# Substitutions in an antibody Fv against an Acidovorax LexA-domain protein

The target was a LexA repressor DNA-binding domain-containing protein from unclassified Acidovorax.

Target sequence: MKTRKQRPLTSRQQQVLAFMREFFLDNDQIPPIHAIQEKFEFASINAATSHVMALARKGFIEKNLVGKWKFARGQKEGAC

Starting heavy and light chains, each numbered sequentially: VH: QVQLVQSGAELKKPGASVKLSCKASGYDFEDYAFSWVKQATGQGLEWIGEIFAYMGITYYNEKFKGRATLTADKSTSTAYMELRSLRSEDSAVYFCARLDPESDVYIWGTGTTVTVSS VL: DIQMTQSPSSLSASVGDRVTITCKASDHIKGYLAWYQQKPGQAPRLLISGATKLETGVPSRFSGSGTGKDYTLTISSLQPEDFATYYCQQLYSLPLTFGGGTKVEIK

The two are predicted to dock like this:
């Protein structure tokens, strides 16, 4: 019954995940998408969103009950 | 790099629906986003919406919400846009554009002409 | 929604002229702006991303500038192949929005 879809993150995806974790430690919140967009200088809001979607696909984050991103519980295998 | 291949021209009557396709090749489809953009003859560009292909998550321009539906099929690497309840003002070229994950800019398809005439 | 007001809507110019096209955003877009060139029957071609970054293969006579709400595309010495329609696009927030376009015609 254990999840097993933890795949290696790309270097850029690892950096986004690390920023999200640091932001959370500093602010008690997942960063808003514009913070990610600006931190990594993505060319568009959709480029930032695409990287966040990749983290969700690989099981590192998920939506909470109010539709906001949170870190996935119990899933630390495959993290850099 | 291989361009996006869009479906052929469509001639429709008012009230009909059209489903346009945009096939990506040479790329991993799963982590990409696709924009759809309308350009009526002699007019500017108007963003219809975005689909993030793996999750199937969509964002729509409110002007098109309720009439446009964006979908994606990862087994065929194809994004789709369906436009319902067609009107003469829907006559346009419709572009798909794929967000390139390495450059983070859009790569545009060649467009599909839709003509709606009574 | 962030509206983009592009001016002029058209202009006539000669080969060798300096051409300036402006876009004004209805709210701050923090440099998240692209410039496109489009010729009849073709898809838009990306010239500049991030307001100032010249894309690979785009001639150096093209440049972009601006901050906040006000952005400019400059063609320093117009060439015959530059007669086209130009569009700006903001990519800061959804919905993504385009300027109305500027048609550059031969005088």
């Amino acid at each position: 019954m254990k999840t097993r879809k933890q795949r290696p993150l790309t270097s850029r995806q690892q950096q986004v995940l690390a920023f999200m974790r640091e932001f959370f430690l500093d602010n008690d919140q997942i960063p808003p998408i514009h913070a990610i967009q600006e931190k990594f200088e993505f060319a568009s809001i959709n480029a930032a969103t695409s990287h966040v979607m990749a983290l969700a696909r690989k099981g590192f984050i998920e939506k909470n009950l109010v539709g906001k991103w949170k870190f996935a519980r119990g899933q630390k295998e495959g993290a850099c | 790099q291989v361009q996006l291949v869009q479906s052929g021209a469509e001639l429709k009557k008012p009230g009909a629906s059209v489903k346009l396709s945009c096939k990506a090749s040479g790329y991993d489809f799963e982590d990409y986003a696709f924009s759809w953009v309308k350009q009526a003859t002699g007019q500017g560009l108007e963003w219809i919406g975005e689909i993030f292909a793996y999750m199937g998550i969509t964002y729509y321009n409110e002007k098109f919400k309720g009439r446009a539906t964006l979908t994606a099929d990862k087994s065929t690497s194809t994004a789709y846009m369906e436009l319902r309840s067609l009107r003469s003002e829907d006559s346009a070229v419709y572009f798909c554009a794929r967000l390139d994950p390495e450059s983070d800019v859009y790569i545009w398809g060649t467009g599909t002409t839709v003509t709606v005439s009574s | 929604d962030i509206q983009m007001t592009q001016s002029p809507s058209s202009l006539s110019a000669s080969v060798g002229d300096r051409v300036t096209i402006t876009c004004k955003a209805s709210d701050h877009i923090k440099g998240y702006l692209a410039w496109y060139q489009q010729k009849p029957g073709q898809a838009p071609r990306l010239l500049i991303s991030g307001a100032t970054k010249l894309e690979t293969g785009v001639p150096s006579r093209f440049s972009g500038s601006g901050t906040g709400k006000d952005y400019t595309l400059t063609i320093s010495s117009l060439q015959p192949e530059d007669f086209a329609t130009y569009y700006c696009q903001q990519l800061y927030s959804l919905p993504l929005t385009f300027g109305g376009g500027t048609k550059v015609e031969i005088k």

All structures and binding changes described here were computed, and none was confirmed by measurement.

## Round 1: light Y92N

Light Y92, in CDR-L3, lay against target H34, hydrogen-bonded to it through the backbone, and also bonded to target E38. Predicted affinity following Y92N was about unchanged, and the parent was kept. Asparagine only grazed target H34, Q37 and I45, suggesting that the tyrosine's contacts were dispensable or offset by gains elsewhere.

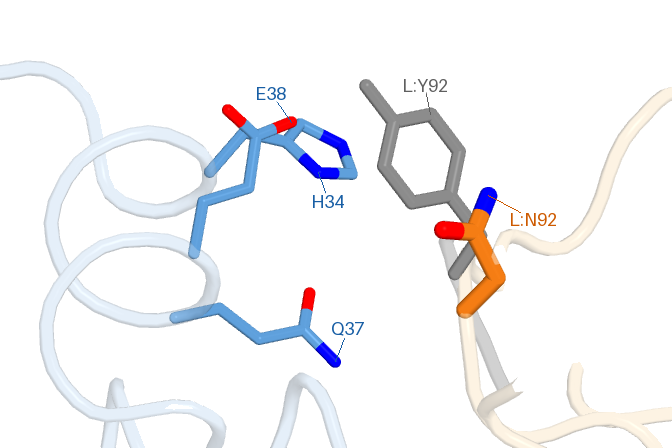
Light Y92N near target H34, Q37 and E38, with the old side chain gray, the new one orange and target residues blue. The close-ups each come from a single predicted structure, whose polar contacts are dashed; the text goes by what most predictions agree on, which may be fewer bonds.

## Round 2: light L91R

Light L91, in CDR-L3, rested on target S44 while its backbone hydrogen-bonded to target Q37 and I45. In the L91R variant, modelled binding was weaker than in the parent, which was retained. Arginine kept the S44 and I45 contacts but lost the Q37 bond, perhaps because its long side chain fitted awkwardly and shifted the loop.

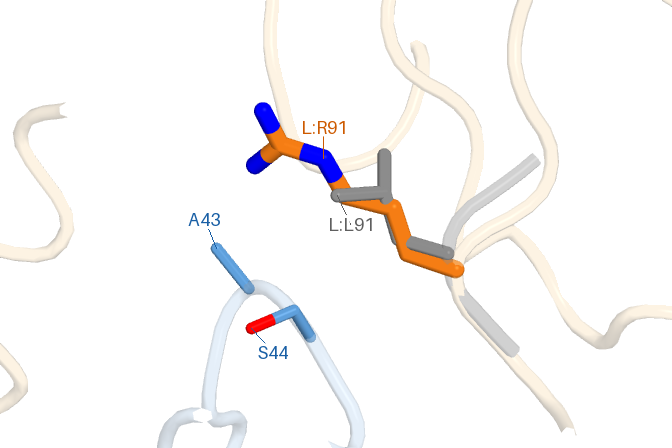
Light L91R beside target A43 and S44.

## Round 3: light G50N

Light G50, in CDR-L2, had no consistent contact with the target. Of the parent and the G50N variant, the better predicted binder was the variant, which became the parent. Asparagine hydrogen-bonded to the backbone of target E41 and touched target A43. Adding a side chain probably let CDR-L2 reach a target loop that glycine could not.

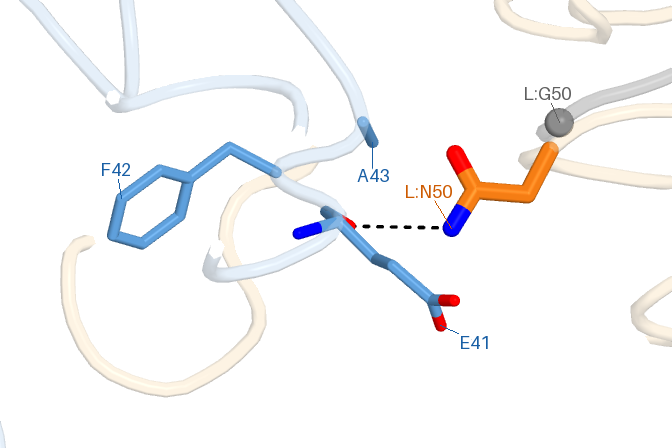
Light G50N beside target E41, F42 and A43.

## Round 4: heavy L99I

Heavy L99, in CDR-H3, sat against target N46 and A47. The computed consequence of L99I was preserved binding, so the parent stayed. Isoleucine touched the same residues, suggesting that either of these similarly sized hydrophobic side chains could fill the space.

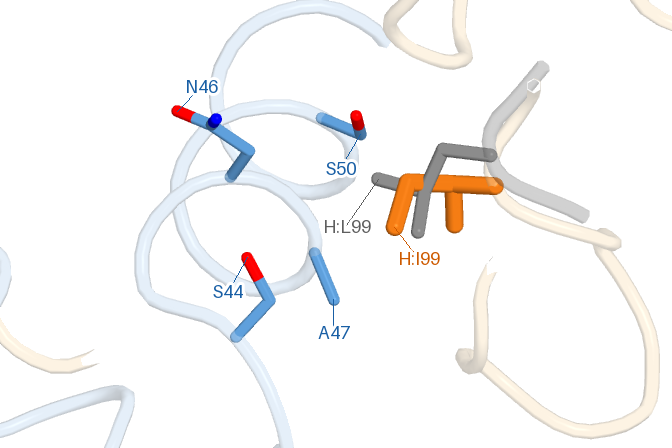
Heavy L99I with target S44, N46, A47 and S50.

## Round 5: heavy I57T/light Y32K

Heavy I57, in CDR-H2, touched target M53, while light Y32, in CDR-L1, lay across target Q37, E38 and E41 to A43. Predicted affinity after the pair was higher, and both substitutions were carried forward.

Threonine still touched M53. Lysine kept the Q37 contact and hydrogen-bonded to the backbone of target F42. Elsewhere, heavy D31, P101 and E102 gained contacts with target R7, S50 and T10, respectively. A positive charge may have suited the nearby target glutamates, but neither substitution was tested alone.

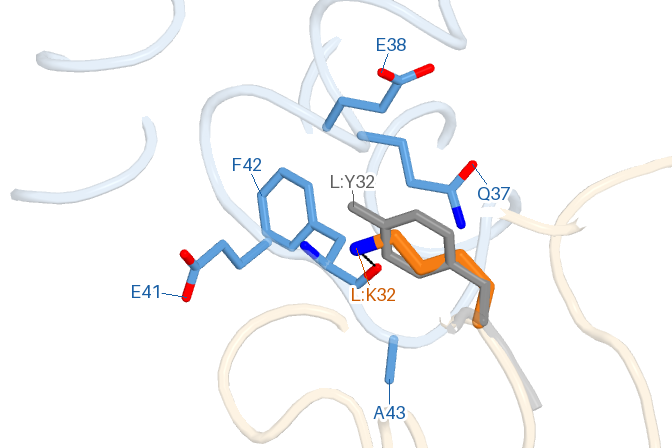
Light Y32K with target Q37, E38, E41, F42 and A43.

## Round 6: heavy A33S/M55L

Heavy A33, in CDR-H1, brushed target S50, and heavy M55, in CDR-H2, had no stable contact. In the variant, modelled binding was about as strong as in the parent, which was kept. Serine skimmed target N46 and S50, and leucine found no lasting partner, so both probably contributed little.

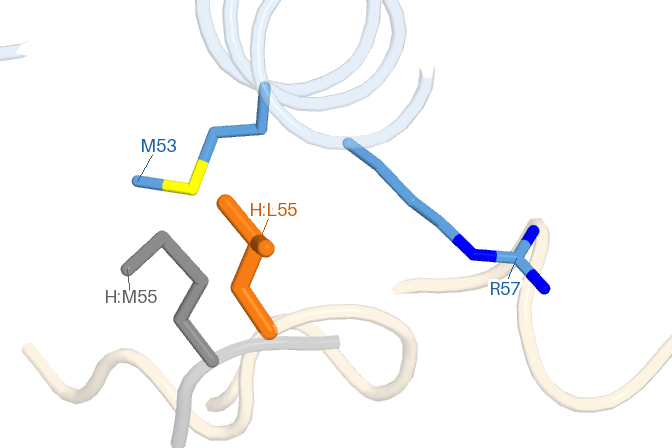
Heavy M55L near target M53 and R57.

## Round 7: light K32P/L94V

Light K32 contacted target Q37 and F42, and light L94, in CDR-L3, leaned on target I45. Neither parent nor variant was clearly the better predicted binder, so the parent stayed. Proline kept the Q37 contact but, lacking a hydrogen-bond donor, lost the F42 bond. Valine scarcely reached target I45 and N46. The lost interactions were apparently not essential.

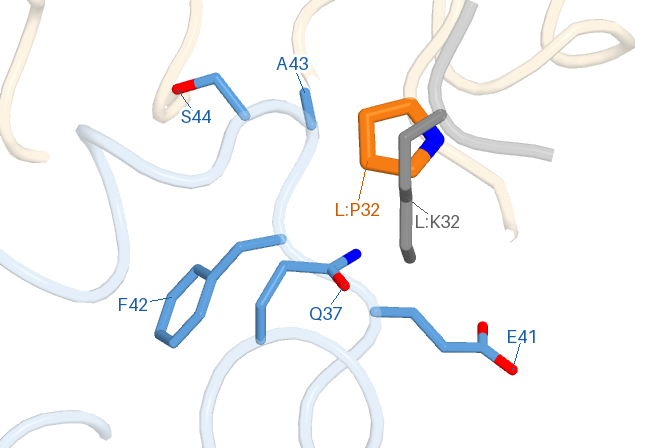
Light K32P with target Q37 and E41 to S44.

## Round 8: heavy D28M/light L91Y

Heavy D28, in CDR-H1, formed a salt bridge with target R7, and light L91 contacted target Q37, S44 and I45. The predicted consequence of the pair was greatly weakened binding, and it was dropped. The variant could not be placed reliably on the target, so no contacts explain the result. Losing the charge or crowding in an aromatic ring could each have contributed.

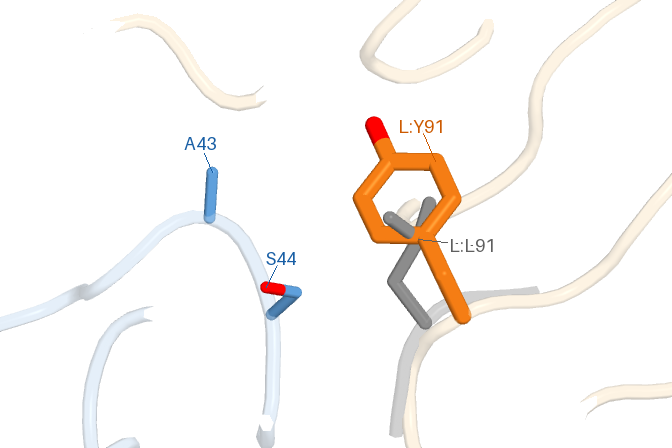
Light L91Y near target A43 and S44.

## Round 9: light N50T/L91E

Light N50 contacted target E41 and A43, and light L91 again held target Q37, S44 and I45. Computed affinity following N50T/L91E was essentially unchanged, and the parent was retained. Threonine kept the A43 contact without the E41 bond. Glutamate preserved the leucine's contacts and added A43. Light position 91 therefore seemed able to accept a charge if its backbone bonds survived, although the two substitutions might have offset each other.

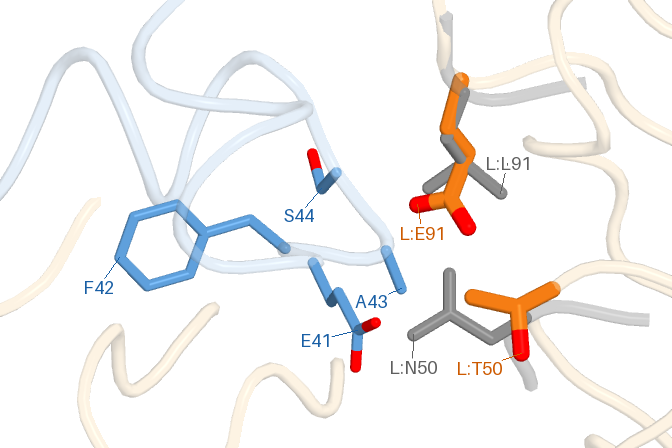
Light N50T/L91E beside target E41 to S44.

## Round 10: heavy F52L

Heavy F52, in CDR-H2, covered target N46, T49, S50 and M53 along a helix. In the F52L variant, predicted binding was far weaker than in the parent, so phenylalanine stayed. Leucine made only glancing contact with T49 and S50, and heavy D31, T57 and P101 also lost contacts. It was probably too short to span the helix face that the ring had covered.

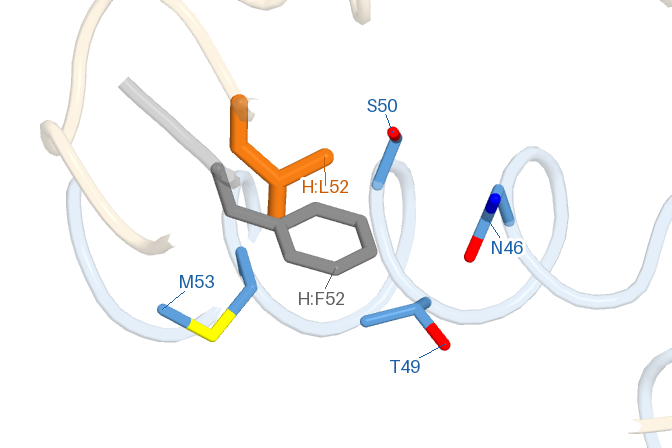
Heavy F52L with target N46, T49, S50 and M53.

## Round 11: heavy E50G/light L91Y

Heavy E50, in CDR-H2, touched and hydrogen-bonded to target N46, while light L91 engaged target Q37, S44 and I45. Of the two designs, the parent was by far the better predicted binder and was kept. Modelling gave no dependable arrangement for the variant. L91Y was shared with round 8, which casts suspicion on the bulky tyrosine, but removing the glutamate may also have mattered.

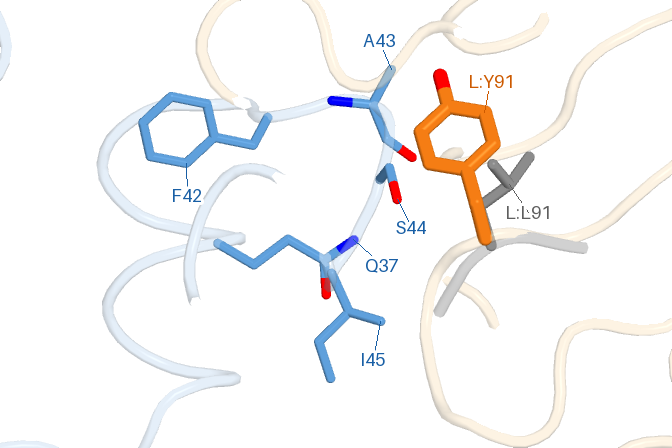
Light L91Y laid onto the parent's pose, with target Q37 and F42 to I45.

## Round 12: heavy D31G/heavy A33S/light L94N

Heavy D31, in CDR-H1, formed salt bridges with target R7 and R57. Heavy A33 grazed target S50, and light L94 touched target I45. The modelled consequence was strengthened binding, and all three substitutions entered the parent.

Glycine and serine made only faint contacts, but heavy D28 now paired with R57. Light N94 hydrogen-bonded to target N46, while heavy E50 lost its own bond there. The new amide pairing may have helped, and A33S had shown no benefit alongside M55L, but the credit cannot be assigned to one substitution.

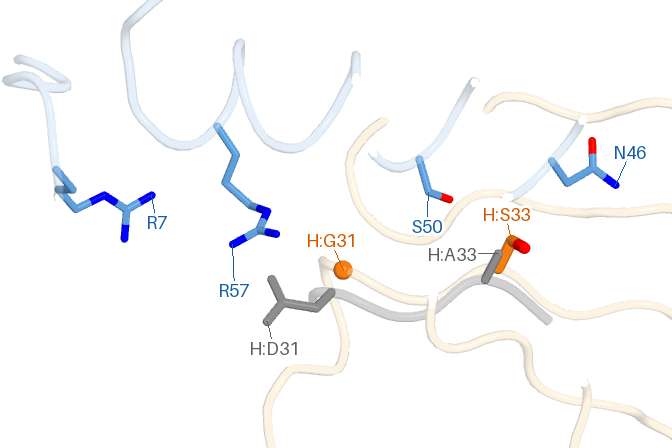
Heavy D31G/A33S with target R7, N46, S50 and R57.

## Round 13: heavy E50D/F52K

Heavy E50 rested against target N46, and heavy F52 against target N46, T49 and M53. Predicted affinity following E50D/F52K was lower, and the parent stayed. Both new residues hydrogen-bonded to N46, and lysine reached the ring's former partners, but heavy M55 and T57 lost their contacts with target W69 and M53. Extra polar bonds may have been a poor exchange for aromatic packing, though the substitutions were not separated.

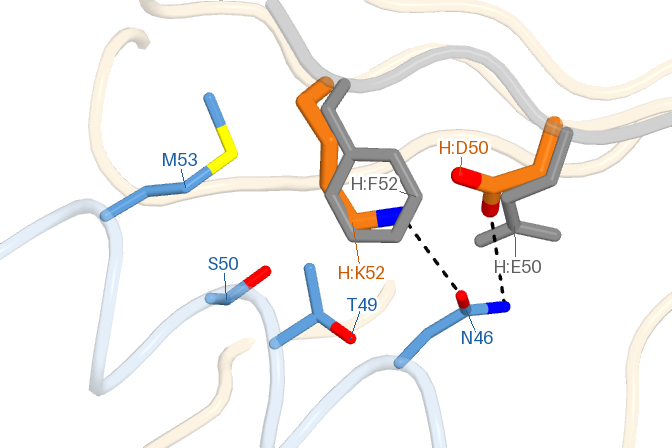
Heavy E50D/F52K with target N46, T49, S50 and M53.

## Round 14: heavy S103D

Heavy S103, in CDR-H3, had no regular partner on the target. In the S103D variant, computed binding roughly matched that of the parent, which was retained. Aspartate found no partner either, so its charge was probably too distant to matter.

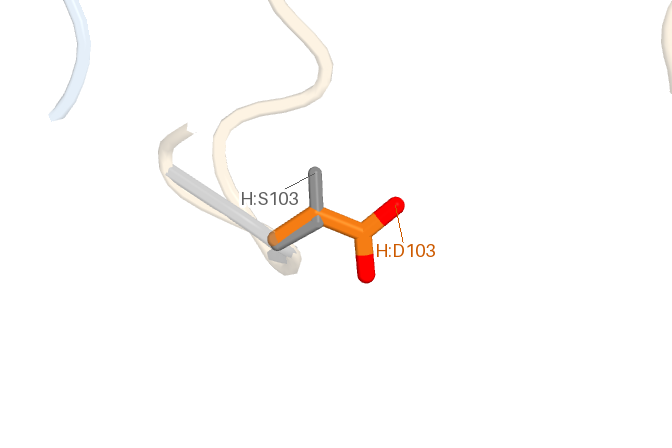
Heavy S103D, with no target residue close enough to draw.

## Round 15: heavy G31W/heavy D104Y/light N50Y

Heavy G31 skimmed target S50 and R57. Heavy D104, in CDR-H3, touched target F42 and A43 and hydrogen-bonded to the backbone of A43 and S44. Light N50 touched A43 and bonded to the backbone of target E41. The predicted consequence was much weaker binding, and the parent was kept.

Tryptophan lay against S50, heavy Y104 against target F42, A47 and H51, and light Y50 against E41. Neither tyrosine kept the hydrogen bonds to the target backbone. Aromatic bulk probably could not replace that polar grip, although any of the three substitutions could have contributed.

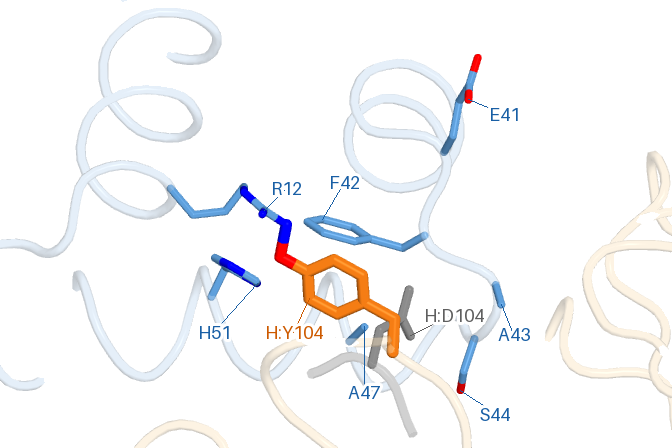
Heavy D104Y with target R12, E41 to S44, A47 and H51.

## The final design

The best design was the parent established in round 12, carrying heavy D31G/A33S/I57T and light Y32K/G50N/L94N. It was predicted to bind far better than the starting design, with a confidently modelled interface.

Final sequences: VH: QVQLVQSGAELKKPGASVKLSCKASGYDFEGYSFSWVKQATGQGLEWIGEIFAYMGTTYYNEKFKGRATLTADKSTSTAYMELRSLRSEDSAVYFCARLDPESDVYIWGTGTTVTVSS VL: DIQMTQSPSSLSASVGDRVTITCKASDHIKGKLAWYQQKPGQAPRLLISNATKLETGVPSRFSGSGTGKDYTLTISSLQPEDFATYYCQQLYSNPLTFGGGTKVEIK

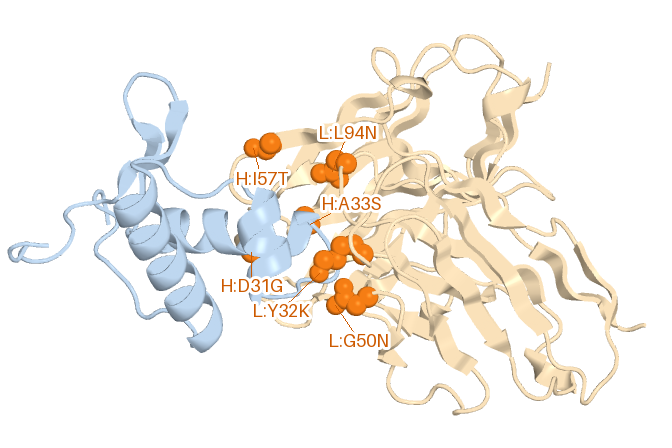
The final complex, with the target pale blue, the binder pale orange and side chains that differ from the start as orange spheres.

## What this target wants from a binder

The predictions favored an aromatic ring at heavy 52, lying along the target helix from N46 to M53, with leucine or isoleucine at heavy 99 nearby. Target N46 also took hydrogen bonds from heavy Y106 and light N94. Along the target loop from E41 to S44, they favored polar side chains able to reach the backbone: asparagine at light 50, the only gain isolated as a single substitution, together with aspartate at heavy 104 and, less strictly, lysine at light 32. At light 91, leucine or glutamate preserved the backbone bonds to target Q37 and I45.

The predictions argued against leucine at heavy 52 and arginine at light 91. On the evidence of combined substitutions, they also disfavored lysine at heavy 52, shorter residues at heavy 50, tyrosine at light 91, and aromatic replacements for the loop's polar partners. The changes tried at heavy 55, heavy 103 and light 92 made little predicted difference.